Antibody recognition of ARAD1D48334p

The target was ARAD1D48334p, a fungal protein, represented by a short chain that may be a single domain of it. The binder was an antibody Fv, with residues numbered sequentially along each chain. All structures were computed rather than measured, so every effect on binding is a prediction.

Target: MAEDGRYIVRFKASATDDEYKKTIEGIKAAGGKVTHEYTLFKGFAAYLPQGHLTTLSTHPAVDEVENDQQVHTQ

Starting binder: VH: QVQLQESGPGLVKPSETLSVTCTVSGGSSSFNEQAWGWIRQPPGKGLEWIGSIFLAEYTYYNPSLKSRVTISVDTSKNQFSLKLSSVTAADTAVYYCARPSGRWRLTTGTVTFLSAPHWGQGTLVTVSS VL: DIQMTQSPSTLSASVGDSVTITCRASQSISYYLAWYQQKPGKAPKLLIYKASNLASGVPSRFSGSGSGTEFTLTISSLQPDDFATYYCQQSYGSTWTFGQGTKLEIK

Predicted starting complex, target first:
Amino acid sequence: MAEDGRYIVRFKASATDDEYKKTIEGIKAAGGKVTHEYTLFKGFAAYLPQGHLTTLSTHPAVDEVENDQQVHTQ
Amino acid sequence: QVQLQESGPGLVKPSETLSVTCTVSGGSSSFNEQAWGWIRQPPGKGLEWIGSIFLAEYTYYNPSLKSRVTISVDTSKNQFSLKLSSVTAADTAVYYCARPSGRWRLTTGTVTFLSAPHWGQGTLVTVSS
Amino acid sequence: DIQMTQSPSTLSASVGDSVTITCRASQSISYYLAWYQQKPGKAPKLLIYKASNLASGVPSRFSGSGSGTEFTLTISSLQPDDFATYYCQQSYGSTWTFGQGTKLEIK
């Protein structure tokens, strides 16, 4: 089954490494969980804390946020 | 596991407003930070998308129904609702609520509801004198 | 407005057969296509999203392919549980349109 509340967040190519890392740190600090970081593009899969979907969907450094419908093994 | 349950009037008279409510339970995400949608199916016929809402704010409607449709969210009750005005017999259908998965690029104004992995069981609404 | 046309409207087949259902879009929709299965009295069930990705819990005998304007759903080695109505759905441009459906009947 697809995991409820998990998202793939893709950053723009122009996003800095600092913006990317700060975003991940903010998710973890707020009680979210980053489950995977991609190597082919600047992005991650995460369970987002409350308010973070809205924040990331409007964030100028973020290209897109998509529901993660993939089945992942632990 | 998210669960969706429609509640509707069963019978509506022509020219009146049809109102259906979806109550949502379960799931791990905030109710306001979701996409919600309405789809209907006339008896013995195919599926018709009515509209969707994202973040309790961004609404998108089927152009053929847009002038008669309102979708709204009541966060305090974990509910979202459909109102369809000026109904006729052609509006007789099973009404489904759903939670779409999607892709969101609000910085460019793009909201895409990709597919519906979660559906309610549907409620029949009949429009009859 | 994007129209989706399915073919065939009705398909008869036997358990063990392989079948293909086609969905055609009136304009390119890239890979923005989903497939659903629906049994009488039940809500639709998502099978395929983004044209070719198998939804969670869906048997691997279901597969989707295509892009642009032509899409197929293939069901290999039909099981009794697979006799149902199938719908495609486009998601291009912030609207949805469903195909008219294909009823898969036991021969």
């Amino acid at each position: 089954m697809a995991e409820d509340g998990r998202y793939i967040v893709r950053f723009k190519a122009s996003a800095t490494d600092d913006e990317y890392k700060k975003t991940i740190e903010g998710i973890k600090a707020a009680g979210g969980k980053v489950t995977h970081e991609y190597t082919l593009f600047k992005g991650f899969a995460a369970y987002l804390p409350q308010g973070h979907l809205t924040t990331l969907s409007t964030h100028p450094a973020v290209d897109e946020v998509e529901n993660d419908q993939q089945v992942h093994t632990q | 596991q998210v669960q969706l349950q429609e509640s509707g009037p069963g019978l509506v008279k022509p020219s009146e407003t049809l109102s259906v409510t979806c109550t949502v339970s379960g799931g791990s995400s905030s109710f306001n930070e979701q996409a919600w949608g309405w789809i209907r199916q006339p008896p013995g016929k195919g599926l018709e998308w009515i509209g969707s809402i994202f973040l309790a704010e961004y609404t998108y409607y089927n152009p053929s129904l847009k002038s008669r449709v309102t979708i709204s969210v009541d966060t305090s009750k974990n509910q979202f609702s459909l109102k369809l005005s000026s109904v006729t017999a052609a509006d007789t259908a099973v009404y489904y609520c759903a939670r779409p998965s999607g892709r969101w690029r609000l910085t460019t104004g793009t909201v895409t509801f990709l597919s519906a992995p979660h559906w309610g069981q549907g409620t029949l609404v009949t429009v009859s004198s | 407005d994007i129209q989706m046309t399915q073919s065939p409207s009705t398909l008869s087949a036997s358990v063990g057969d392989s079948v293909t259902i086609t969905c055609r879009a009136s304009q390119s929709i890239s890979y923005y296509l989903a497939w659903y299965q629906q049994k009488p009295g039940k809500a639709p069930k998502l099978l395929i999203y983004k044209a070719s990705n198998l939804a969670s819990g869906v048997p691997s005998r279901f597969s989707g392919s295509g892009s642009g304007t032509e899409f197929t759903l293939t069901i290999s080695s039909l099981q009794p549980d697979d006799f149902a109505t199938y719908y495609c759905q486009q998601s291009y441009g912030s609207t949805w349109t469903f195909g008219q459906g294909t009823k898969l009947e036991i021969k």

The site centered on a target strand from Asp63 to Asn67, flanked by a helix bearing Leu53, Ser57 and Thr58, a loop bearing Gln69 and Gln70, and the amino-terminal segment around Asp4. In the starting model, the heavy-chain CDR-H3 loop formed backbone hydrogen bonds with the strand, while heavy-chain Arg103 and Arg105 and light-chain Lys50 paired with its acidic side chains. A script chose the replacements, making each variant from the running best.

1. Carrying heavy-chain proline 100 to asparagine and glycine 102 to aspartate, the complex appeared less stable than the starting one. Gly102 had hydrogen-bonded through its backbone to target Asn67. In the altered pose, Asp102 only grazed that residue and its neighbors, and Asn100 lost the proline's faint contact with it. A carboxylate may have been unwelcome near an acidic strand, although removing proline could also have loosened the loop.

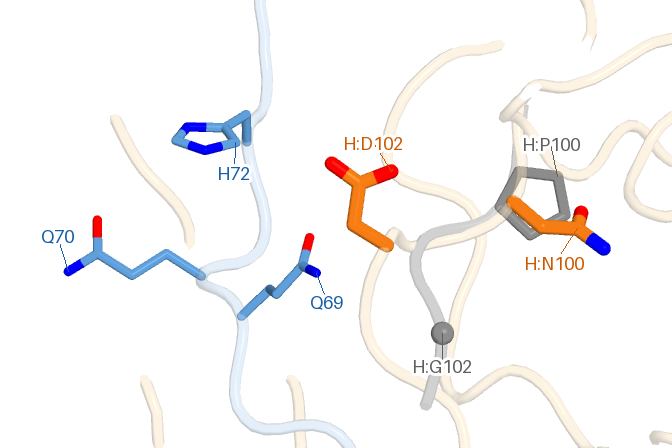
Heavy-chain glycine 102 to aspartate and proline 100 to asparagine near target Gln69, Gln70 and His72, with the old binder laid onto the new pose, old side chains gray, new ones orange and target residues blue. Each close-up shows one of several predicted models, with close polar atoms joined by dashes; the discussion ignores those that don't recur across predictions.

2. Following heavy-chain leucine 106 to alanine and light-chain tyrosine 49 to valine, the binder was predicted to bind far more weakly. Leu106 had rested against target Ser57 and Thr58, and Tyr49 against Gln69. No reliable pose emerged, so lost packing at either end of the site was a plausible but unconfirmed cause.

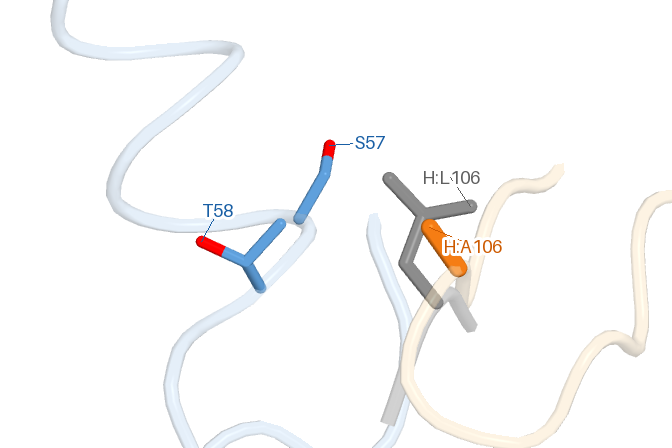
Heavy-chain leucine 106 to alanine beside target Ser57 and Thr58.

3. Adding heavy-chain arginine 103 to serine and light-chain serine 56 to aspartate was expected to make binding much weaker. Arg103 had formed salt bridges with target Glu64 and Glu66, and Ser56 had hydrogen-bonded to the backbone of Met1 and Ala2. The variant could not be placed with confidence. Both replacements made the binder more negative, probably a poor match for this acidic surface.

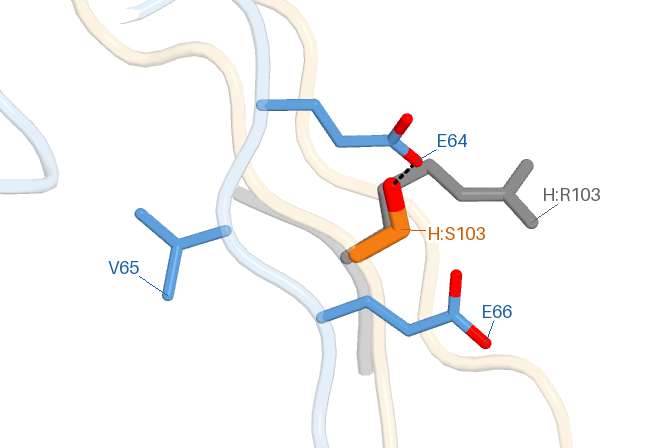
Heavy-chain arginine 103 to serine beside target Glu64, Val65 and Glu66.

4. With heavy-chain tryptophan 104 to leucine and serine 115 to tyrosine, the modeled complex appeared more stable than the running best. Leu104 kept the backbone hydrogen bond to target Val65 but gave up the indole's packing there. Where Ser115 had hydrogen-bonded to target Gln69, Tyr115 bonded to its backbone and lay against Gln70. The pose shifted: heavy-chain Ser101 and Gly102 lost some contact around target Asn67, while heavy-chain Glu33 and Gln34 gained hydrogen bonds to target Tyr7. The benefit may have come from this reseating as much as from either side chain. Both replacements were carried forward.

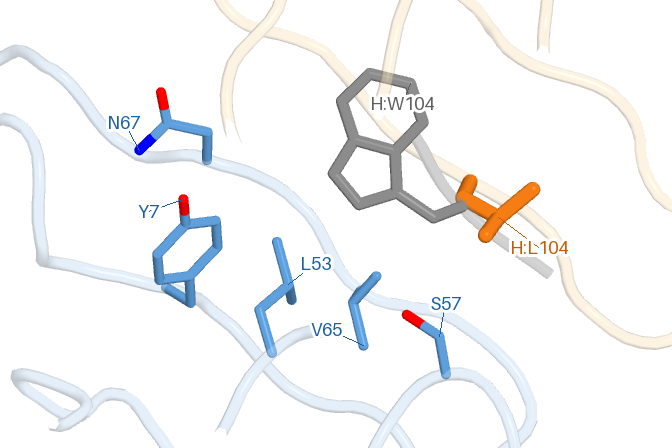
Heavy-chain tryptophan 104 to leucine among target Tyr7, Leu53, Ser57, Val65 and Asn67.

5. After heavy-chain leucine 106 to glycine and light-chain tyrosine 49 to threonine, predicted binding was far weaker. Leu106 had by then packed against target Ser57, Val62 and Asp63, with a backbone hydrogen bond to Asp63, and Tyr49 had lain against Gln70. No dependable pose was found. Glycine would have removed the nonpolar contact and made the loop more flexible, but, as in variant 2, the two positions changed together.

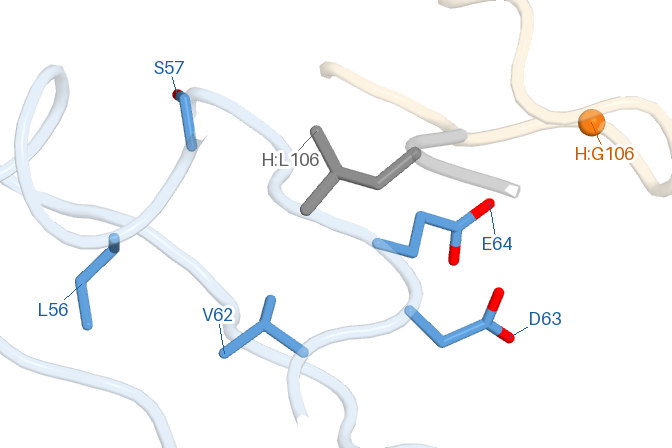
Heavy-chain leucine 106 to glycine near target Ser57, Val62 and Asp63, with the variant laid onto the earlier pose.

6. Introducing heavy-chain tyrosine 115 to phenylalanine and proline 117 to alanine was expected to weaken binding greatly. Phenylalanine lacked the hydroxyl with which Tyr115 had reached the backbone of target Gln69, and alanine lacked the ring that Pro117 had set against the same residue. Either loss might have mattered, but the pose was too uncertain to tell.

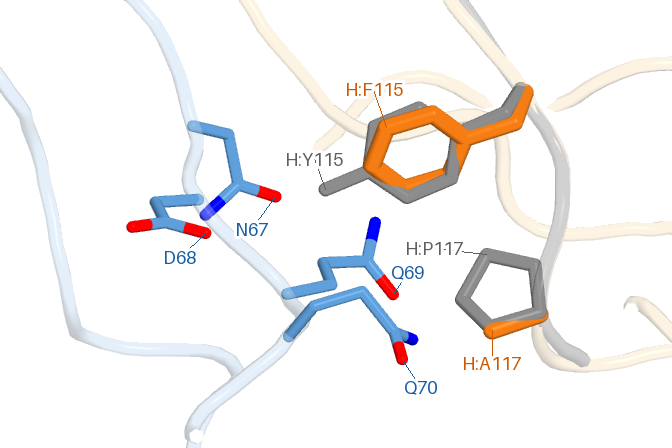
Heavy-chain tyrosine 115 to phenylalanine and proline 117 to alanine near target Gln69 and Gln70, with the variant laid onto the earlier pose.

7. Carrying heavy-chain leucine 104 to valine and leucine 114 to phenylalanine, the complex appeared far less stable than the running best. Leu104 had bonded to target Val65 through its backbone, which valine could in principle also do, and Leu114 had packed against Glu66. Branching near the backbone or a bulkier ring may have disturbed the fit, but without a trustworthy pose the contacts offered no explanation.

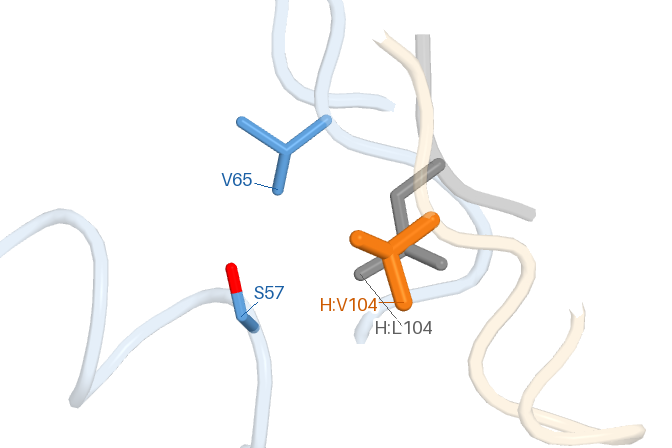
Heavy-chain leucine 104 to valine beside target Ser57 and Val65.

8. Following heavy-chain leucine 55 to serine and light-chain leucine 54 to isoleucine, the binder was predicted to bind much more weakly. Heavy-chain Ser55 traded a nonpolar contact with target Leu53 for a hydrogen bond to Thr54, and light-chain Ile54 lost a marginal contact with His72. In the shifted pose, heavy-chain Glu33 and Gln34 lost their bonds to target Tyr7, and Glu33 approached the like-charged Glu3. The new contacts with the helix evidently did not compensate.

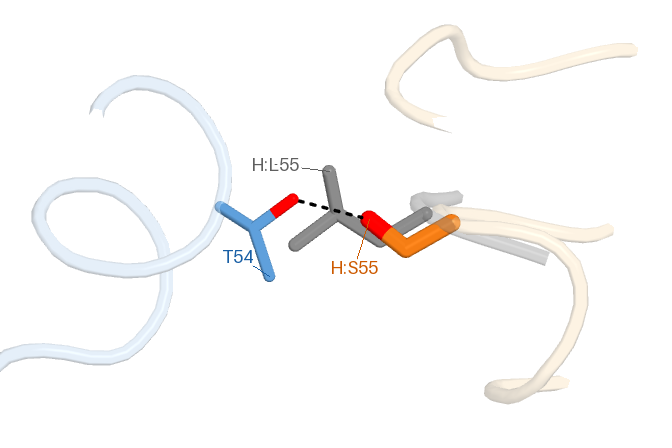
Heavy-chain leucine 55 to serine beside target Thr54, with the old binder laid onto the new pose.

9. Adding heavy-chain arginine 99 to leucine, serine 101 to histidine and arginine 103 to histidine, with light-chain alanine 55 to asparagine, was expected to make binding far weaker. Arg99 had paired with target Asp4 and Arg103 with Glu64 and Glu66. Ser101 had bonded to the backbone of Asn67, while Ala55 was peripheral. No credible pose resulted. Histidine is mostly uncharged at neutral pH, so the combined loss of positive charge was a likely contributor.

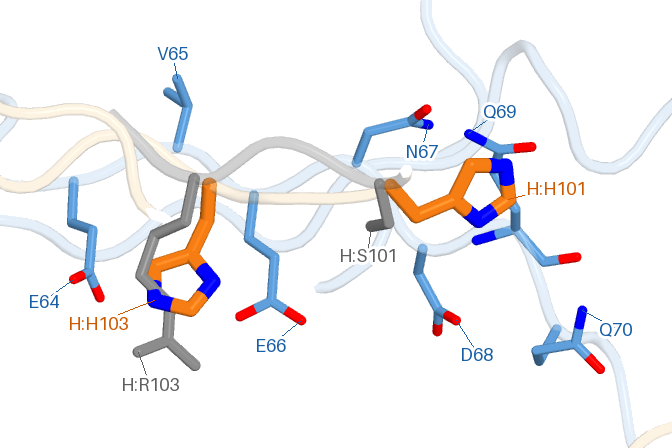
Heavy-chain arginine 103 to histidine and serine 101 to histidine along target Glu64 to Gln70, with the variant laid onto the earlier pose.

10. With heavy-chain serine 29 to proline, arginine 99 to alanine and proline 117 to phenylalanine, plus light-chain serine 56 to asparagine, the modeled complex appeared much less stable. Ser29 and Arg99 had held target Asp4, Pro117 had touched Gln69, and Ser56 had bonded to Gln70. None of the new residues kept a steady contact. As the pose moved, heavy-chain Ser28 and Gln34 also released Asp4, suggesting a broad loss of hold on the target's amino terminus.

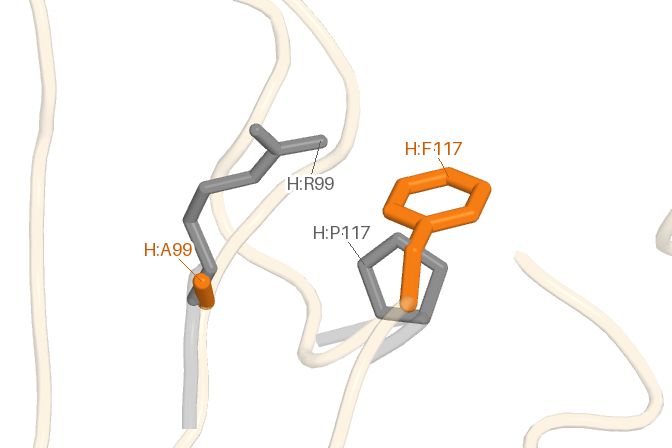
Heavy-chain arginine 99 to alanine and proline 117 to phenylalanine, with the old binder laid onto the new pose and no target residue close enough to draw.

11. After heavy-chain phenylalanine 54 to leucine, arginine 99 to asparagine, glycine 102 to alanine and leucine 114 to tyrosine, predicted binding was far weaker. The original residues had, respectively, brushed target Leu53, paired with Asp4, bonded to the backbone of Asn67 and packed against Glu66. No pose was convincing, and the cause remained unresolved. As in variant 7, an aromatic ring at position 114 accompanied the decline.

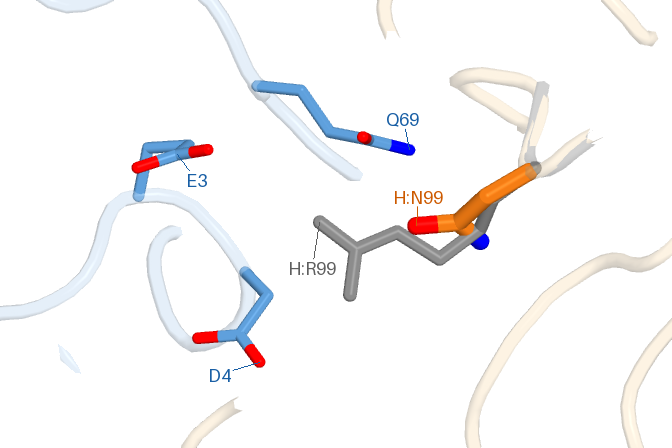
Heavy-chain arginine 99 to asparagine near target Glu3, Asp4 and Gln69, with the variant laid onto the earlier pose.

12. Introducing heavy-chain glycine 102 to tryptophan, leucine 106 to valine, glycine 109 to lysine and tyrosine 115 to serine was expected to make binding tighter. Trp102 preserved the backbone bond to target Asn67 and added packing against Tyr7, Leu53, Val65 and Asn67, a largely nonpolar patch suited to an indole. Val106 kept the leucine's contacts and also reached Thr58, which Lys109 just brushed. The restored Ser115 bonded to Gln69, while heavy-chain Glu33 lost its bonds to Tyr7 and Thr54. The tryptophan's packing was the most evident gain, though its effect was not isolated. All four replacements were carried forward.

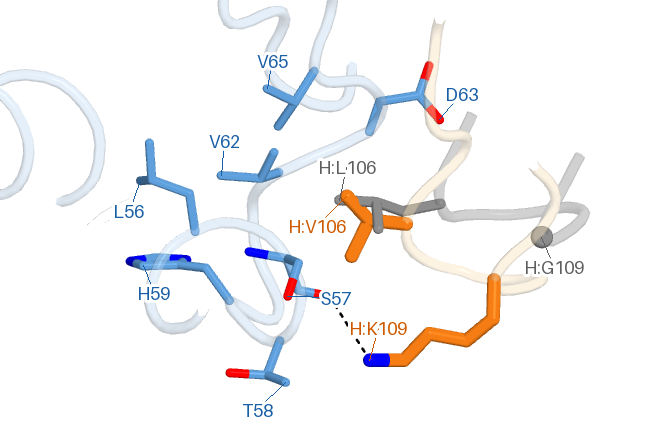
Heavy-chain leucine 106 to valine and glycine 109 to lysine near target Ser57, Thr58, Val62 and Asp63.

13. Carrying heavy-chain arginine 103 to serine and valine 106 to leucine, the complex appeared less stable than the running best. Ser103 hydrogen-bonded to target Glu64 and touched Glu66 but could not replace the salt bridges. Leu106 lost the valine's contact with Thr58, and heavy-chain Leu104 came away from Ser57. Both charge pairing and helix packing probably suffered.

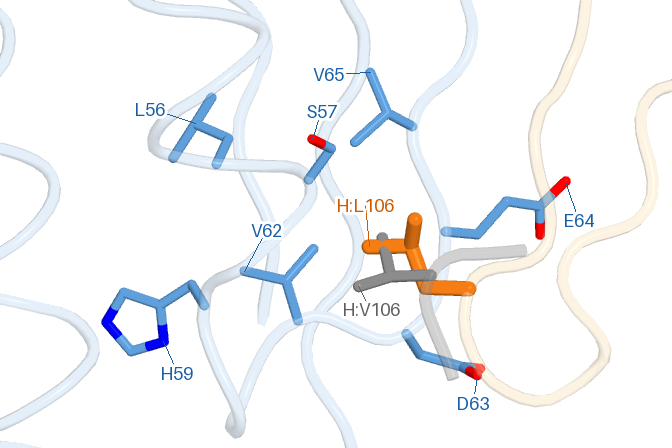
Heavy-chain valine 106 to leucine beside target Ser57, Val62 and Asp63.

14. Following heavy-chain glutamate 33 to glycine and proline 117 to tyrosine, with light-chain serine 94 to asparagine, the binder was predicted to bind more strongly. Glu33 had bonded to the backbone of target Gly51 and packed against Leu53, which Gly33 scarcely reached. Tyr117, like the proline, only grazed Gln69, and position 94 made no steady contact before or after. The pose shifted, but no new contact explained the gain. Removing a negative charge near an acidic target was one possibility. All three replacements were carried forward.

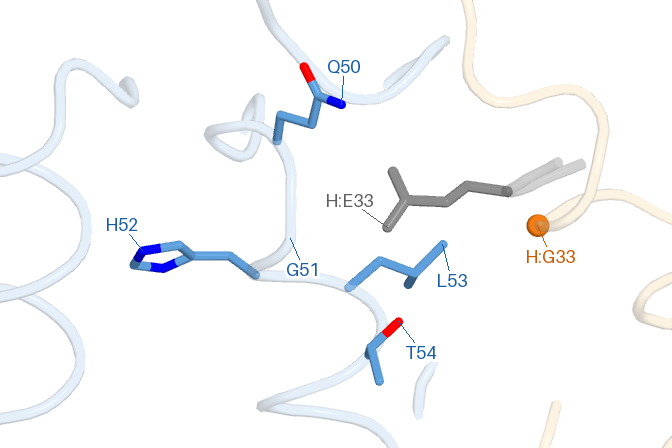
Heavy-chain glutamate 33 to glycine beside target Gln50 to Thr54.

15. Adding heavy-chain arginine 99 to histidine and light-chain tyrosine 49 to serine was expected to leave binding about the same. His99 gave up the salt bridge to target Asp4 and lay at the fringe of Gln69. Ser49 kept a hydrogen bond to Gln70 without the tyrosine's packing. Neither the salt bridge nor the ring therefore seemed essential in this setting, which cautioned against blaming them alone for earlier declines. The running best was retained.

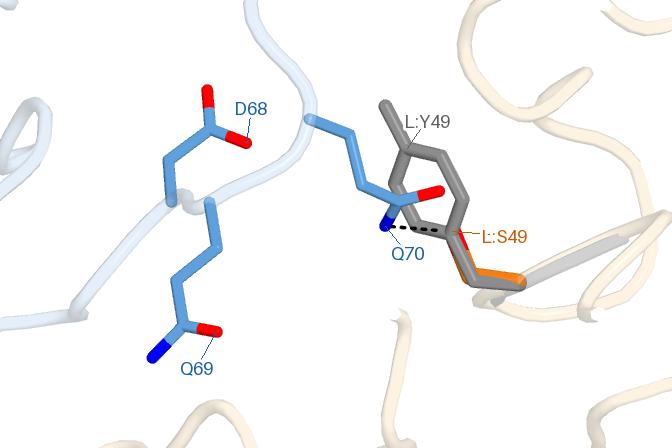
Light-chain tyrosine 49 to serine beside target Asp68, Gln69 and Gln70.

16. With heavy-chain serine 30 to glutamine and light-chain lysine 50 to glycine, the modeled complex appeared less stable than the running best. Gln30 exchanged a hydrogen bond to target Glu3 for packing against Glu3 and Gln50, while Gly50 lost the lysine's salt bridge to Glu66. The added packing apparently did not offset these polar losses.

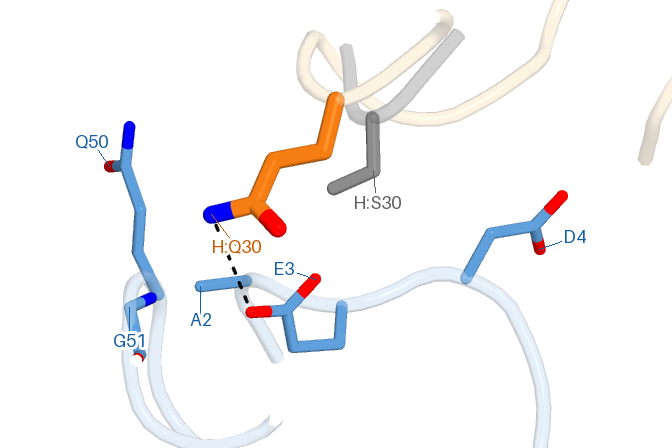
Heavy-chain serine 30 to glutamine near target Glu3, Asp4 and Gln50.

Variant 14 was the best overall, with a confidently modeled interface and far better predicted binding than the starting design. It retained heavy-chain Gly33, Trp102, Leu104, Val106, Lys109 and Tyr117, and light-chain Asn94.

Final binder: VH: QVQLQESGPGLVKPSETLSVTCTVSGGSSSFNGQAWGWIRQPPGKGLEWIGSIFLAEYTYYNPSLKSRVTISVDTSKNQFSLKLSSVTAADTAVYYCARPSWRLRVTTKTVTFLSAYHWGQGTLVTVSS VL: DIQMTQSPSTLSASVGDSVTITCRASQSISYYLAWYQQKPGKAPKLLIYKASNLASGVPSRFSGSGSGTEFTLTISSLQPDDFATYYCQQSYGNTWTFGQGTKLEIK

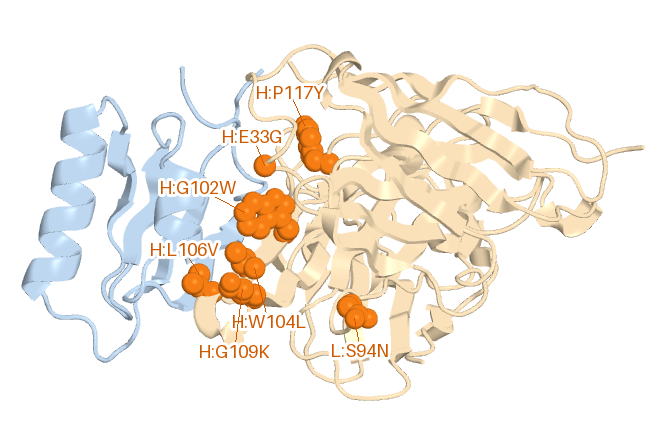
The whole final complex, with the target pale blue, the binder pale orange and side chains that differ from the start as orange spheres.

The predictions favored a CDR-H3 whose backbone paired with target Asn67, Val65 and Asp63 through heavy-chain positions 102, 104 and 106. The preferred side chains there were a large aromatic at 102 for the patch around target Tyr7, Leu53 and Val65, leucine at 104, and a branched nonpolar residue at 106, with valine reaching Thr58. Target Glu64 and Glu66 were best met by positive charge from heavy-chain Arg103 and Arg105 and light-chain Lys50, with heavy-chain Leu114 packed alongside. At the margins, polar groups at heavy-chain 28, 30 and 34 and light-chain 49 served target Asp4, Glu3, Tyr7 and Gln70, while heavy-chain Arg99 appeared replaceable by histidine.

Since replacements were always made in groups, the cautions were inferences. The predictions disfavored adding acidic residues, removing the positive charges that faced the strand, shrinking heavy-chain 106 to alanine or glycine, making heavy-chain 55 a serine, and placing an aromatic ring at heavy-chain 114.